Scientist: The target is phosphohistidine phosphatase from Candidatus Paracaedibacteraceae.

Target sequence: MKKLYIMRHASAVANASNRVSDKERPLNFEGRQQLANLLVSALGLFDEVTHVLCSTATRTKLTSAGLREILPIQTNYQFLDNLYHASAYSILEEVKLLPNEARDVLVIAHNPGVSQFANLANPEMTLAMGTAQIAIYDIHSSDWQALEFSDCQFRKVM

Starting nanobody sequence: QVQLQESGGGLVQAGGSLRLSCAASGSIFSDYSMGWYRQAPGKQRELVAHSGSDGNLKYADSVKGRFTISRDNAKNTVYLQMNSLKPEDTAVYYCNALTIGEGASTLLYWGQGTQVTVSS

Backbone model:
Amino acid sequence: MKKLYIMRHASAVANASNRVSDKERPLNFEGRQQLANLLVSALGLFDEVTHVLCSTATRTKLTSAGLREILPIQTNYQFLDNLYHASAYSILEEVKLLPNEARDVLVIAHNPGVSQFANLANPEMTLAMGTAQIAIYDIHSSDWQALEFSDCQFRKVM
Amino acid sequence: QVQLQESGGGLVQAGGSLRLSCAASGSIFSDYSMGWYRQAPGKQRELVAHSGSDGNLKYADSVKGRFTISRDNAKNTVYLQMNSLKPEDTAVYYCNALTIGEGASTLLYWGQGTQVTVSS
């Protein structure tokens, strides 16, 4: 069973700062703490991950870098402009472009798209994802190109 | 830099208890994930207990119900209460502190270790 992990980036410097553009906002101290805690709490979770699809924002790139120690060394990283502030539909479209040899996949993106993805995959619930949270889905499709929201079985958030 | 000093190890009979302490200096303690690891002769170092800066706790299955991690941020100290000790708990116990620096690099600090020996 392939898994899809959809993660909201770790906590970042607030938009109210006039020093950096939105795309360039780095992680704040809380975000770095969130990643440090994940290195222990998520140990082993990503052992079968083959691909990381990550938004090109600084905060998502830094989130990806902070998880490197618990991702497999052979992991393919793709940094995609289409994931920057992507809707749930844009996230799905990027996942559908994965090669079929991709096993487990980690997507690192933004709200509201990551929350909308959960809600489209599981219409009976309303989820609001916090920073550094990871929504976990079991994938019930034989290939990535054919993936629909209904093929993404929500398991939990961590 | 964070400096970690473990204490409280020693020799104890099976079924007994020990409390390990790890005092941290040099940085803001509350900002770190703190953990206890152990290494028995000829074995790999393994996680025993973890206290996240977010308050989340994690335990190795082999110690659940017997060991309790706690922290006192005012004293910059993390504790490991070890009850119902078994000979297989014999190991050097290490404290660590973990955070992510700017640029997302892992910053990991270890103590020197304290020996725990459980006799039958």
């Amino acid at each position: 069973m392939k898994k899809l992990y959809i993660m909201r980036h770790a906590s970042a410097v607030a938009n109210a700062s006039n020093r950096v553009s939105d795309k360039e906002r780095p992680l704040n101290f809380e975000g770095r703490q969130q990643l440090a805690n994940l290195l222990v709490s998520a140990l082993g979770l990503f052992d079968e991950v083959t691909h990381v699809l990550c938004s090109t924002a600084t905060r998502t790139k830094l989130t990806s870098a902070g998880l490197r120690e618990i991702l497999p060394i052979q992991t393919n990283y793709q940094f995609l402009d289409n994931l920057y502030h992507a809707s749930a539909y844009s996230i799905l479209e990027e996942v559908k472009l994965l090669p079929n040899e991709a096993r487990d996949v980690l997507v690192i993106a933004h709200n509201p798209g990551v929350s909308q993805f959960a809600n489209l995959a599981n219409p009976e619930m309303t989820l609001a994802m916090g920073t550094a949270q990871i929504a976990i889905y079991d994938i019930h499709s034989s290939d990535w190109q054919a993936l629909e929201f209904s093929d993404c079985q929500f398991r939990k958030v961590m | 830099q964070v400096q970690l000093q473990e204490s409280g190890g020693g020799l104890v009979q099976a079924g007994g208890s020990l409390r390990l302490s790890c005092a941290a200096s040099g940085s803001i303690f509350s900002d770190y994930s703190m953990g206890w690891y152990r290494q028995a002769p000829g074995k790999q170092r393994e996680l025993v207990a973890h206290s996240g800066s977010d308050g989340n706790l994690k335990y190795a299955d082999s110690v659940k119900g017997r060991f309790t991690i706690s922290r006192d941020n005012a004293k910059n100290t993390v504790y490991l209460q070890m009850n119902s000790l078994k000979p297989e708990d014999t190991a050097v116990y290490y404290c660590n502190a973990l955070t992510i620096g700017e640029g997302a690099s892992t910053l990991l600090y270890w103590g020197q270790g304290t020996q725990v020996t459980v006799s039958s």

Colleague: All structures and outcomes here are computed predictions, and none is an experimental measurement.

Scientist: The first step is I100L in the binder's CDR3. Ile100 lies against target Arg32, Leu35 and Ala36, and its backbone hydrogen-bonds to Arg32. What happens?

Colleague: Predicted binding is about the same. Leucine keeps those contacts, probably because it is similarly sized and hydrophobic. The starting sequence remains the working design.

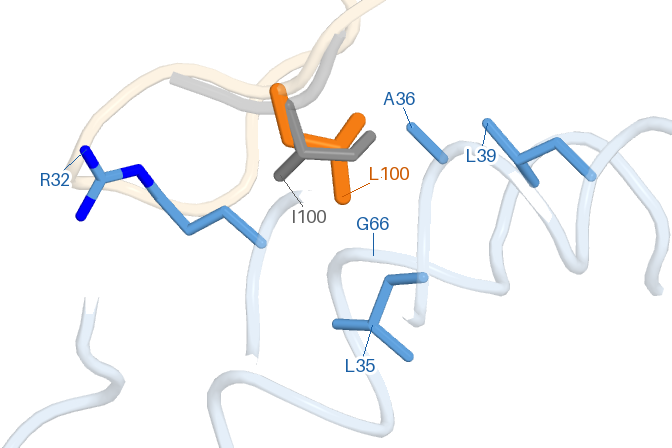
I100L near target Arg32, Leu35 and Ala36, with the old side chain gray, the new one orange and target residues blue. In every panel, a dashed line is a polar contact in that particular model; the description keeps to bonds found in a majority of the models.

Scientist: What about S33L with G52Y? Binder Ser33 in CDR1 hydrogen-bonds to target Asn37, which Gly52 in CDR2 only grazes.

Colleague: The modelled interaction gets much weaker, and no reliable pose emerges. A lost hydrogen bond or crowding could be responsible, but this step cannot separate the substitutions.

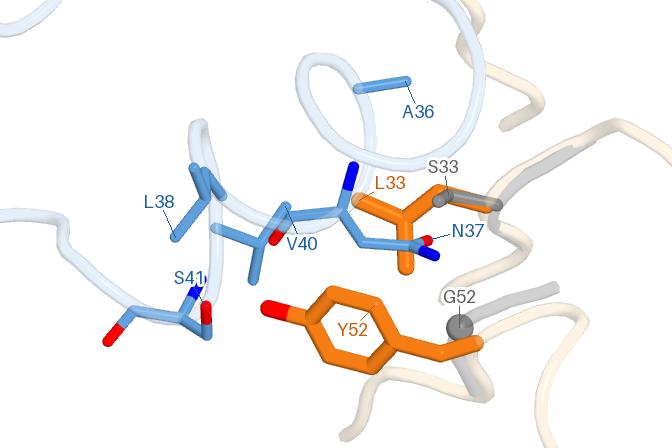
S33L and G52Y laid onto the earlier pose, near target Asn37 and Val40.

Scientist: And S33T with G101W? Ser33 bonds to target Asn37, while Gly101 in CDR3 brushes target Arg32.

Colleague: This pair is predicted to bind far worse, with no dependable placement. Threonine keeps a hydroxyl, so its extra methyl or the bulky tryptophan may be the obstacle.

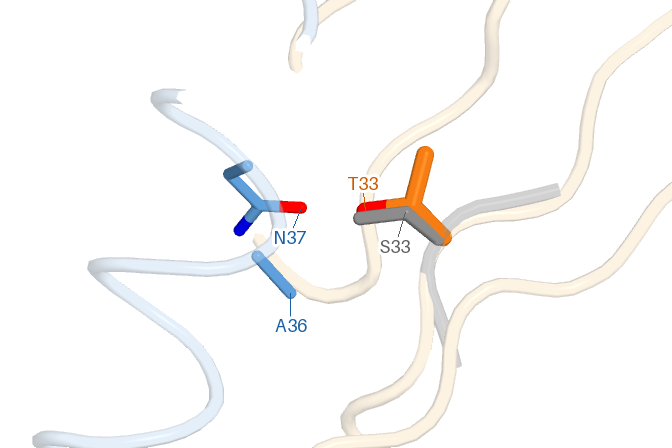
S33T laid onto the earlier pose, beside target Ala36 and Asn37.

Scientist: S30L changes a CDR1 serine that hardly reaches target Gln33. Does it matter?

Colleague: Predicted binding is essentially unchanged. Leu30 finds no lasting contact, suggesting that this position is peripheral. Ser30 stays.

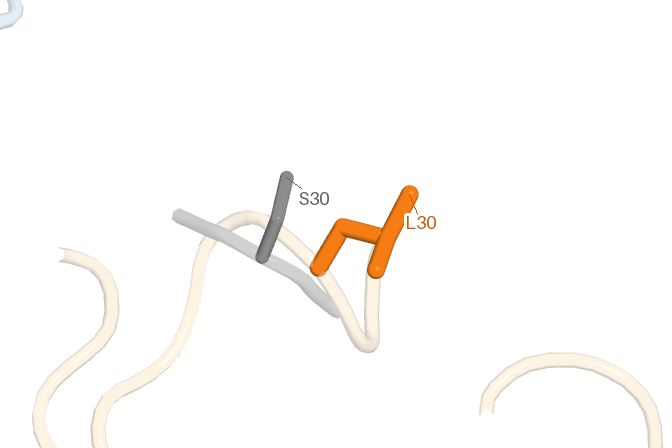
S30L, with no target residue close enough to be drawn.

Scientist: How does H50S fare? His50 in CDR2 rests against target Val40.

Colleague: It is predicted to bind worse. The pose becomes uncertain, but serine is plausibly too short to cover the valine as the ring does.

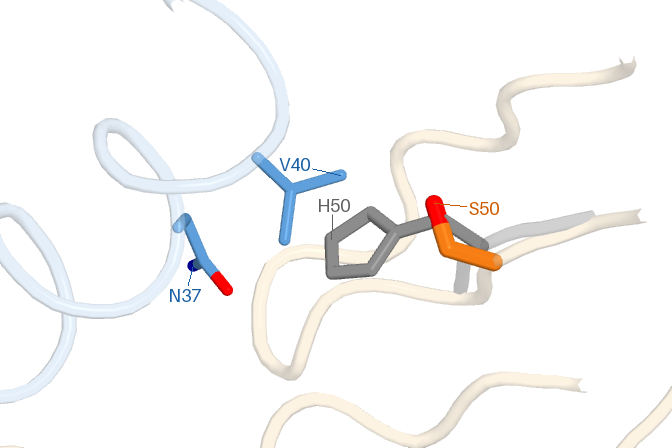
H50S near target Asn37 and Val40.

Scientist: Also in CDR2, Lys58 hydrogen-bonds to the backbone of target Val40. What does K58Y do?

Colleague: Predicted binding is much weaker, and the binder has no well-defined pose. A large, rigid ring may fit poorly where lysine can bend.

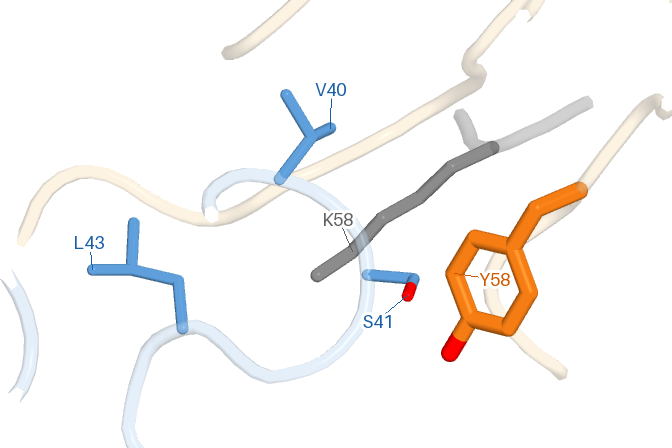
K58Y near target Val40, Ser41 and Leu43.

Scientist: Next is L108R. Leu108 in CDR3 has no stable contact with the target.

Colleague: The modelled interaction gets much stronger. Arg108 forms a salt bridge with Glu69 in a target loop, and binder Thr106 gains contact with target Leu39. The long, positive side chain probably helps by reaching a charge that leucine cannot pair with. L108R enters the working design.

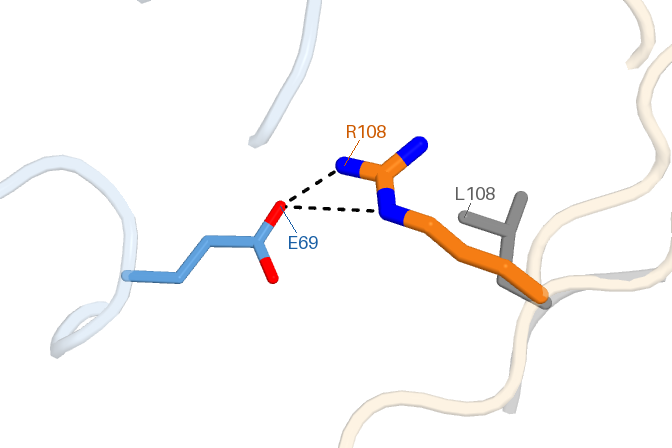
L108R beside target Glu69.

Scientist: On that background, what about S53T? Ser53 in CDR2 hydrogen-bonds to target Asn37 through both side chain and backbone.

Colleague: This variant is predicted to bind better. Thr53 keeps those bonds and also packs against target Gln33, likely thanks to its added methyl group. The working design now carries S53T too.

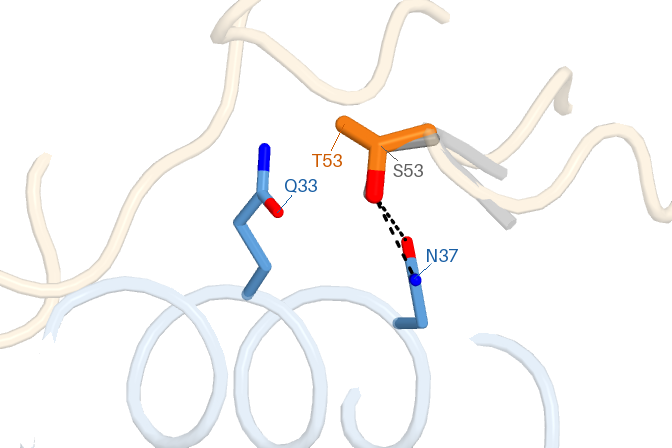
S53T beside target Gln33 and Asn37.

Scientist: I100T replaces the binder isoleucine lying against target Arg32, Leu35 and Ala36. What follows?

Colleague: Predicted binding is far weaker. Thr100 still touches Arg32 and hydrogen-bonds to the backbone of Ala36, but loses its backbone bond to Arg32 and the packing against Leu35 and Ala36. A polar bond seems a poor trade for hydrophobic coverage of this helix.

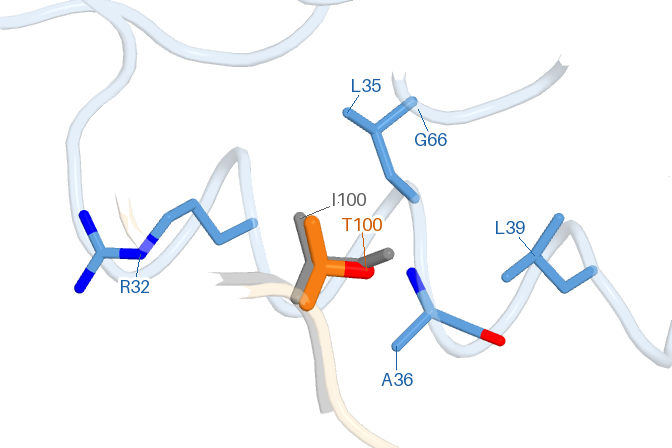
I100T near target Arg32, Leu35 and Ala36.

Scientist: And T106P, where the CDR3 threonine touches target Leu39?

Colleague: The modelled interaction holds about level. Pro106 contacts target Glu69 as well as Leu39, without evident benefit, so Thr106 stays.

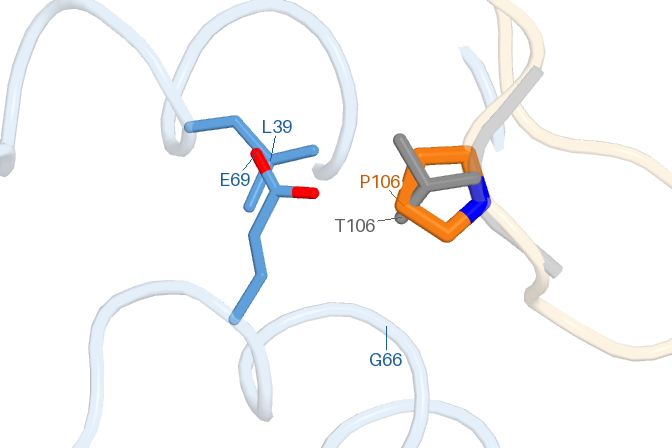
T106P near target Leu39, Gly66 and Glu69.

Scientist: D54E lengthens a CDR2 aspartate that now only skims target Asn37. What is the result?

Colleague: The design is predicted to bind worse. Glu54 sits near target Glu30, and binder Thr53 loses its hydrogen bonds to Asn37. Repulsion between the negative charges may shift the loop.

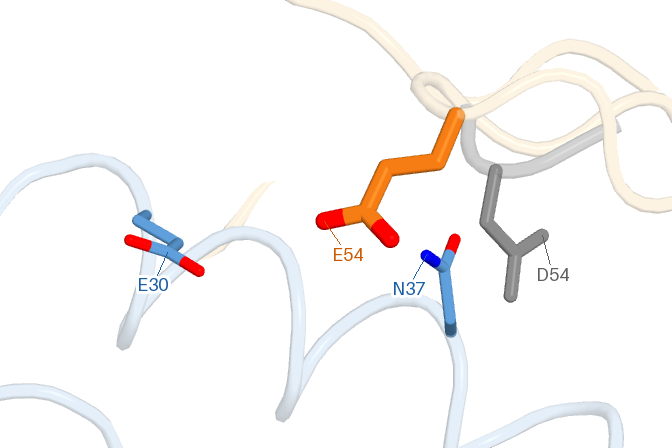
D54E near target Glu30 and Asn37.

Scientist: What does I100D do, given the binder isoleucine's contacts with target Arg32, Leu35 and Ala36?

Colleague: The modelled interaction gets far weaker, leaving no trustworthy pose. Although Arg32 is positive, placing a carboxylate against leucine and alanine probably costs too much in lost hydration and packing.

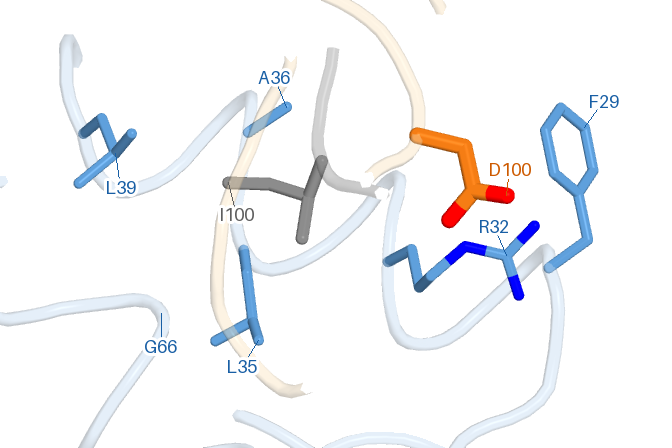
I100D laid onto the earlier pose, near target Arg32, Leu35 and Ala36.

Scientist: How about G101S, at the CDR3 glycine that brushes target Arg32?

Colleague: Predicted binding hardly moves. Serine makes the same glancing contact, so a small side chain appears tolerated. The working design keeps glycine.

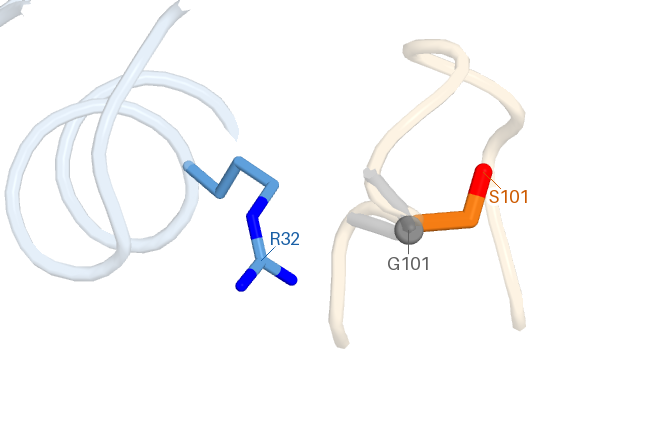
G101S beside target Arg32.

Scientist: Suppose I100L and T106P come together. Binder Ile100 covers target Arg32, Leu35 and Ala36, and Thr106 meets target Leu39.

Colleague: The pair is predicted to bind about as well as the working design. Leu100 preserves its position's contacts and Pro106 adds target Glu69, just as they do separately. Neither is carried forward.

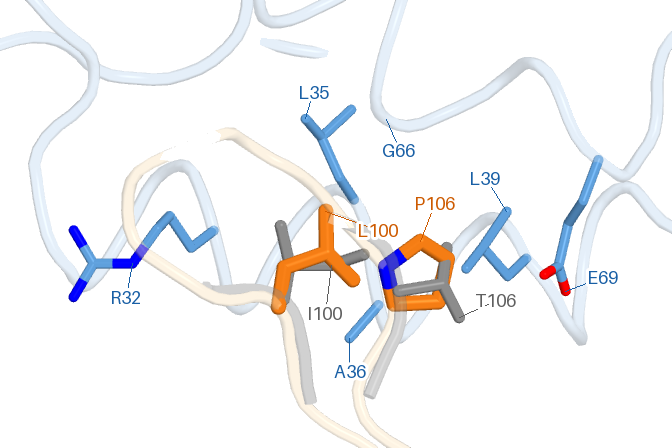
I100L and T106P near target Arg32, Leu35, Leu39 and Glu69.

Scientist: What about S33Y alone, replacing the binder serine that bonds to target Asn37?

Colleague: Predicted binding is much weaker, with no settled pose. Tyrosine carries its hydroxyl much farther out, probably too far for a site so close to the helix.

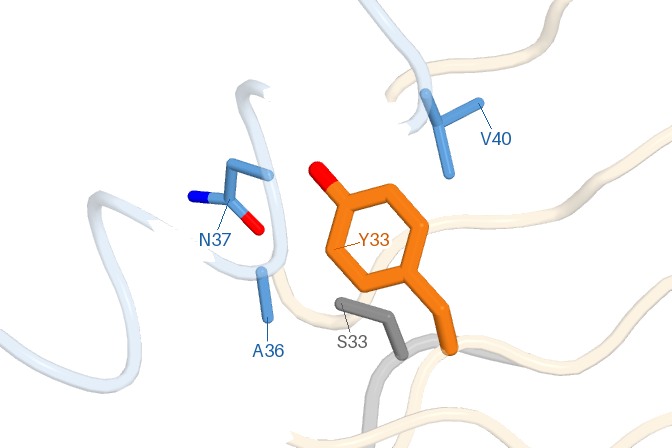
S33Y near target Ala36, Asn37 and Val40.

Scientist: And I100E, at the binder position facing target Arg32, Leu35 and Ala36?

Colleague: It is predicted to bind far worse and cannot be placed reliably. As with aspartate, the likely problem is a charge on a largely nonpolar patch.

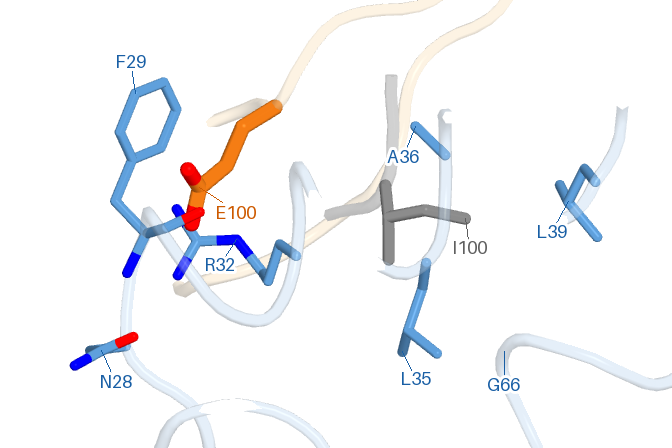
I100E laid onto the earlier pose, near target Arg32, Leu35 and Ala36.

Scientist: Next come T53Q and G103L. Binder Thr53 touches target Gln33 and bonds to Asn37, while Gly103 in CDR3 grazes target Leu62.

Colleague: The modelled interaction gets weaker. Gln53 keeps the Gln33 contact but loses the bonds to Asn37, and Leu103 still scarcely reaches Leu62. Binder Asp54 picks up a bond to Asn37, while binder Lys58 trades its bond to target Val40 for contact with Ser41. Glutamine may be too long here, though its effect is not isolated.

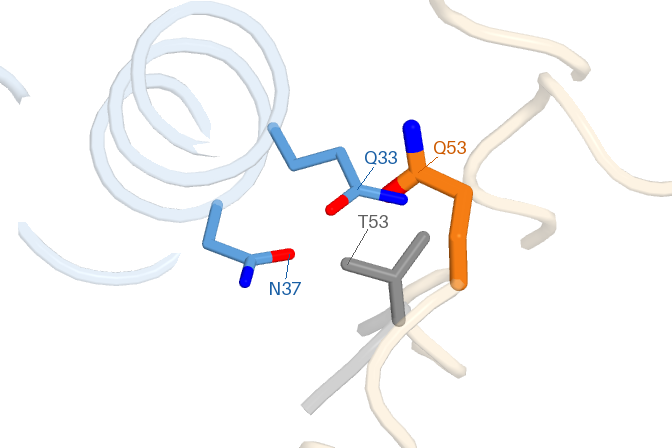
T53Q beside target Gln33 and Asn37.

Scientist: What about I28T with K58I? Ile28 in CDR1 has no steady partner, while binder Lys58 lies against target Val40 and bonds to its backbone.

Colleague: Predicted binding is stronger. Ile58 gives up the hydrogen bond and packs against target Val40 and Ser41, while Thr28 makes no lasting contact. Compact hydrophobic packing is a plausible reason, but neither substitution can be credited alone. Losing that bond is therefore unlikely to explain the tyrosine result by itself. Both substitutions join the working design.

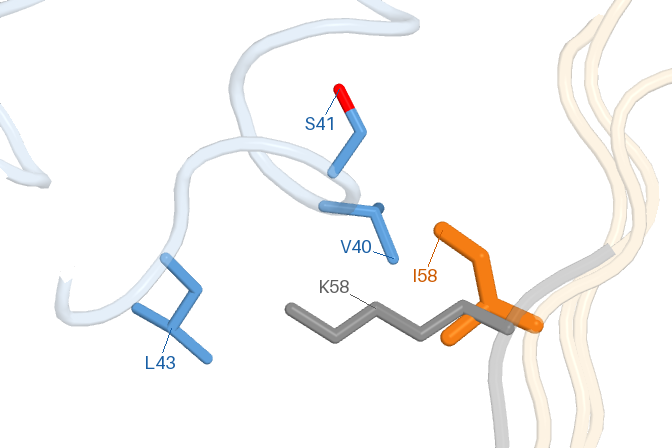
K58I near target Val40, Ser41 and Leu43.

Scientist: Which design is best overall?

Colleague: The one carrying I28T, S53T, K58I and L108R, which is predicted to bind far better than the start and has a confidently modelled interface.

Its sequence: QVQLQESGGGLVQAGGSLRLSCAASGSTFSDYSMGWYRQAPGKQRELVAHSGTDGNLIYADSVKGRFTISRDNAKNTVYLQMNSLKPEDTAVYYCNALTIGEGASTLRYWGQGTQVTVSS

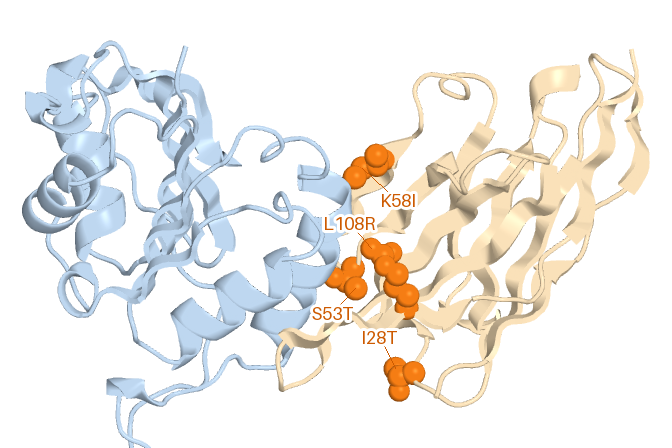
The final complex, with the target pale blue, the binder pale orange and side chains that differ from the start as orange spheres.

Scientist: So what does this target want from a binder?

Colleague: The predictions favor nonpolar coverage of its helices, with well-placed polar partners alongside. Binder position 100 needs a hydrophobic side chain, isoleucine or leucine, against target Arg32, Leu35 and Ala36. Binder His50 and Ile58 cover target Val40. Small hydroxyl residues, binder Ser33 and Thr53, suit target Asn37, and binder Arg108 supplies a positive charge for target Glu69.

Binder Asp31 also touches target Phe29, Leu98 covers target Ala36 and Leu39, and Ala104 meets target Leu62 and Ala65, though no step tests alternatives there. Binder position 106 accepts threonine or proline against target Leu39.

On the binder, the predictions argue against polar or acidic residues at 100, tyrosine at 33 or 58, shrinking His50 to serine, and extending the negative charge at 54 toward target Glu30.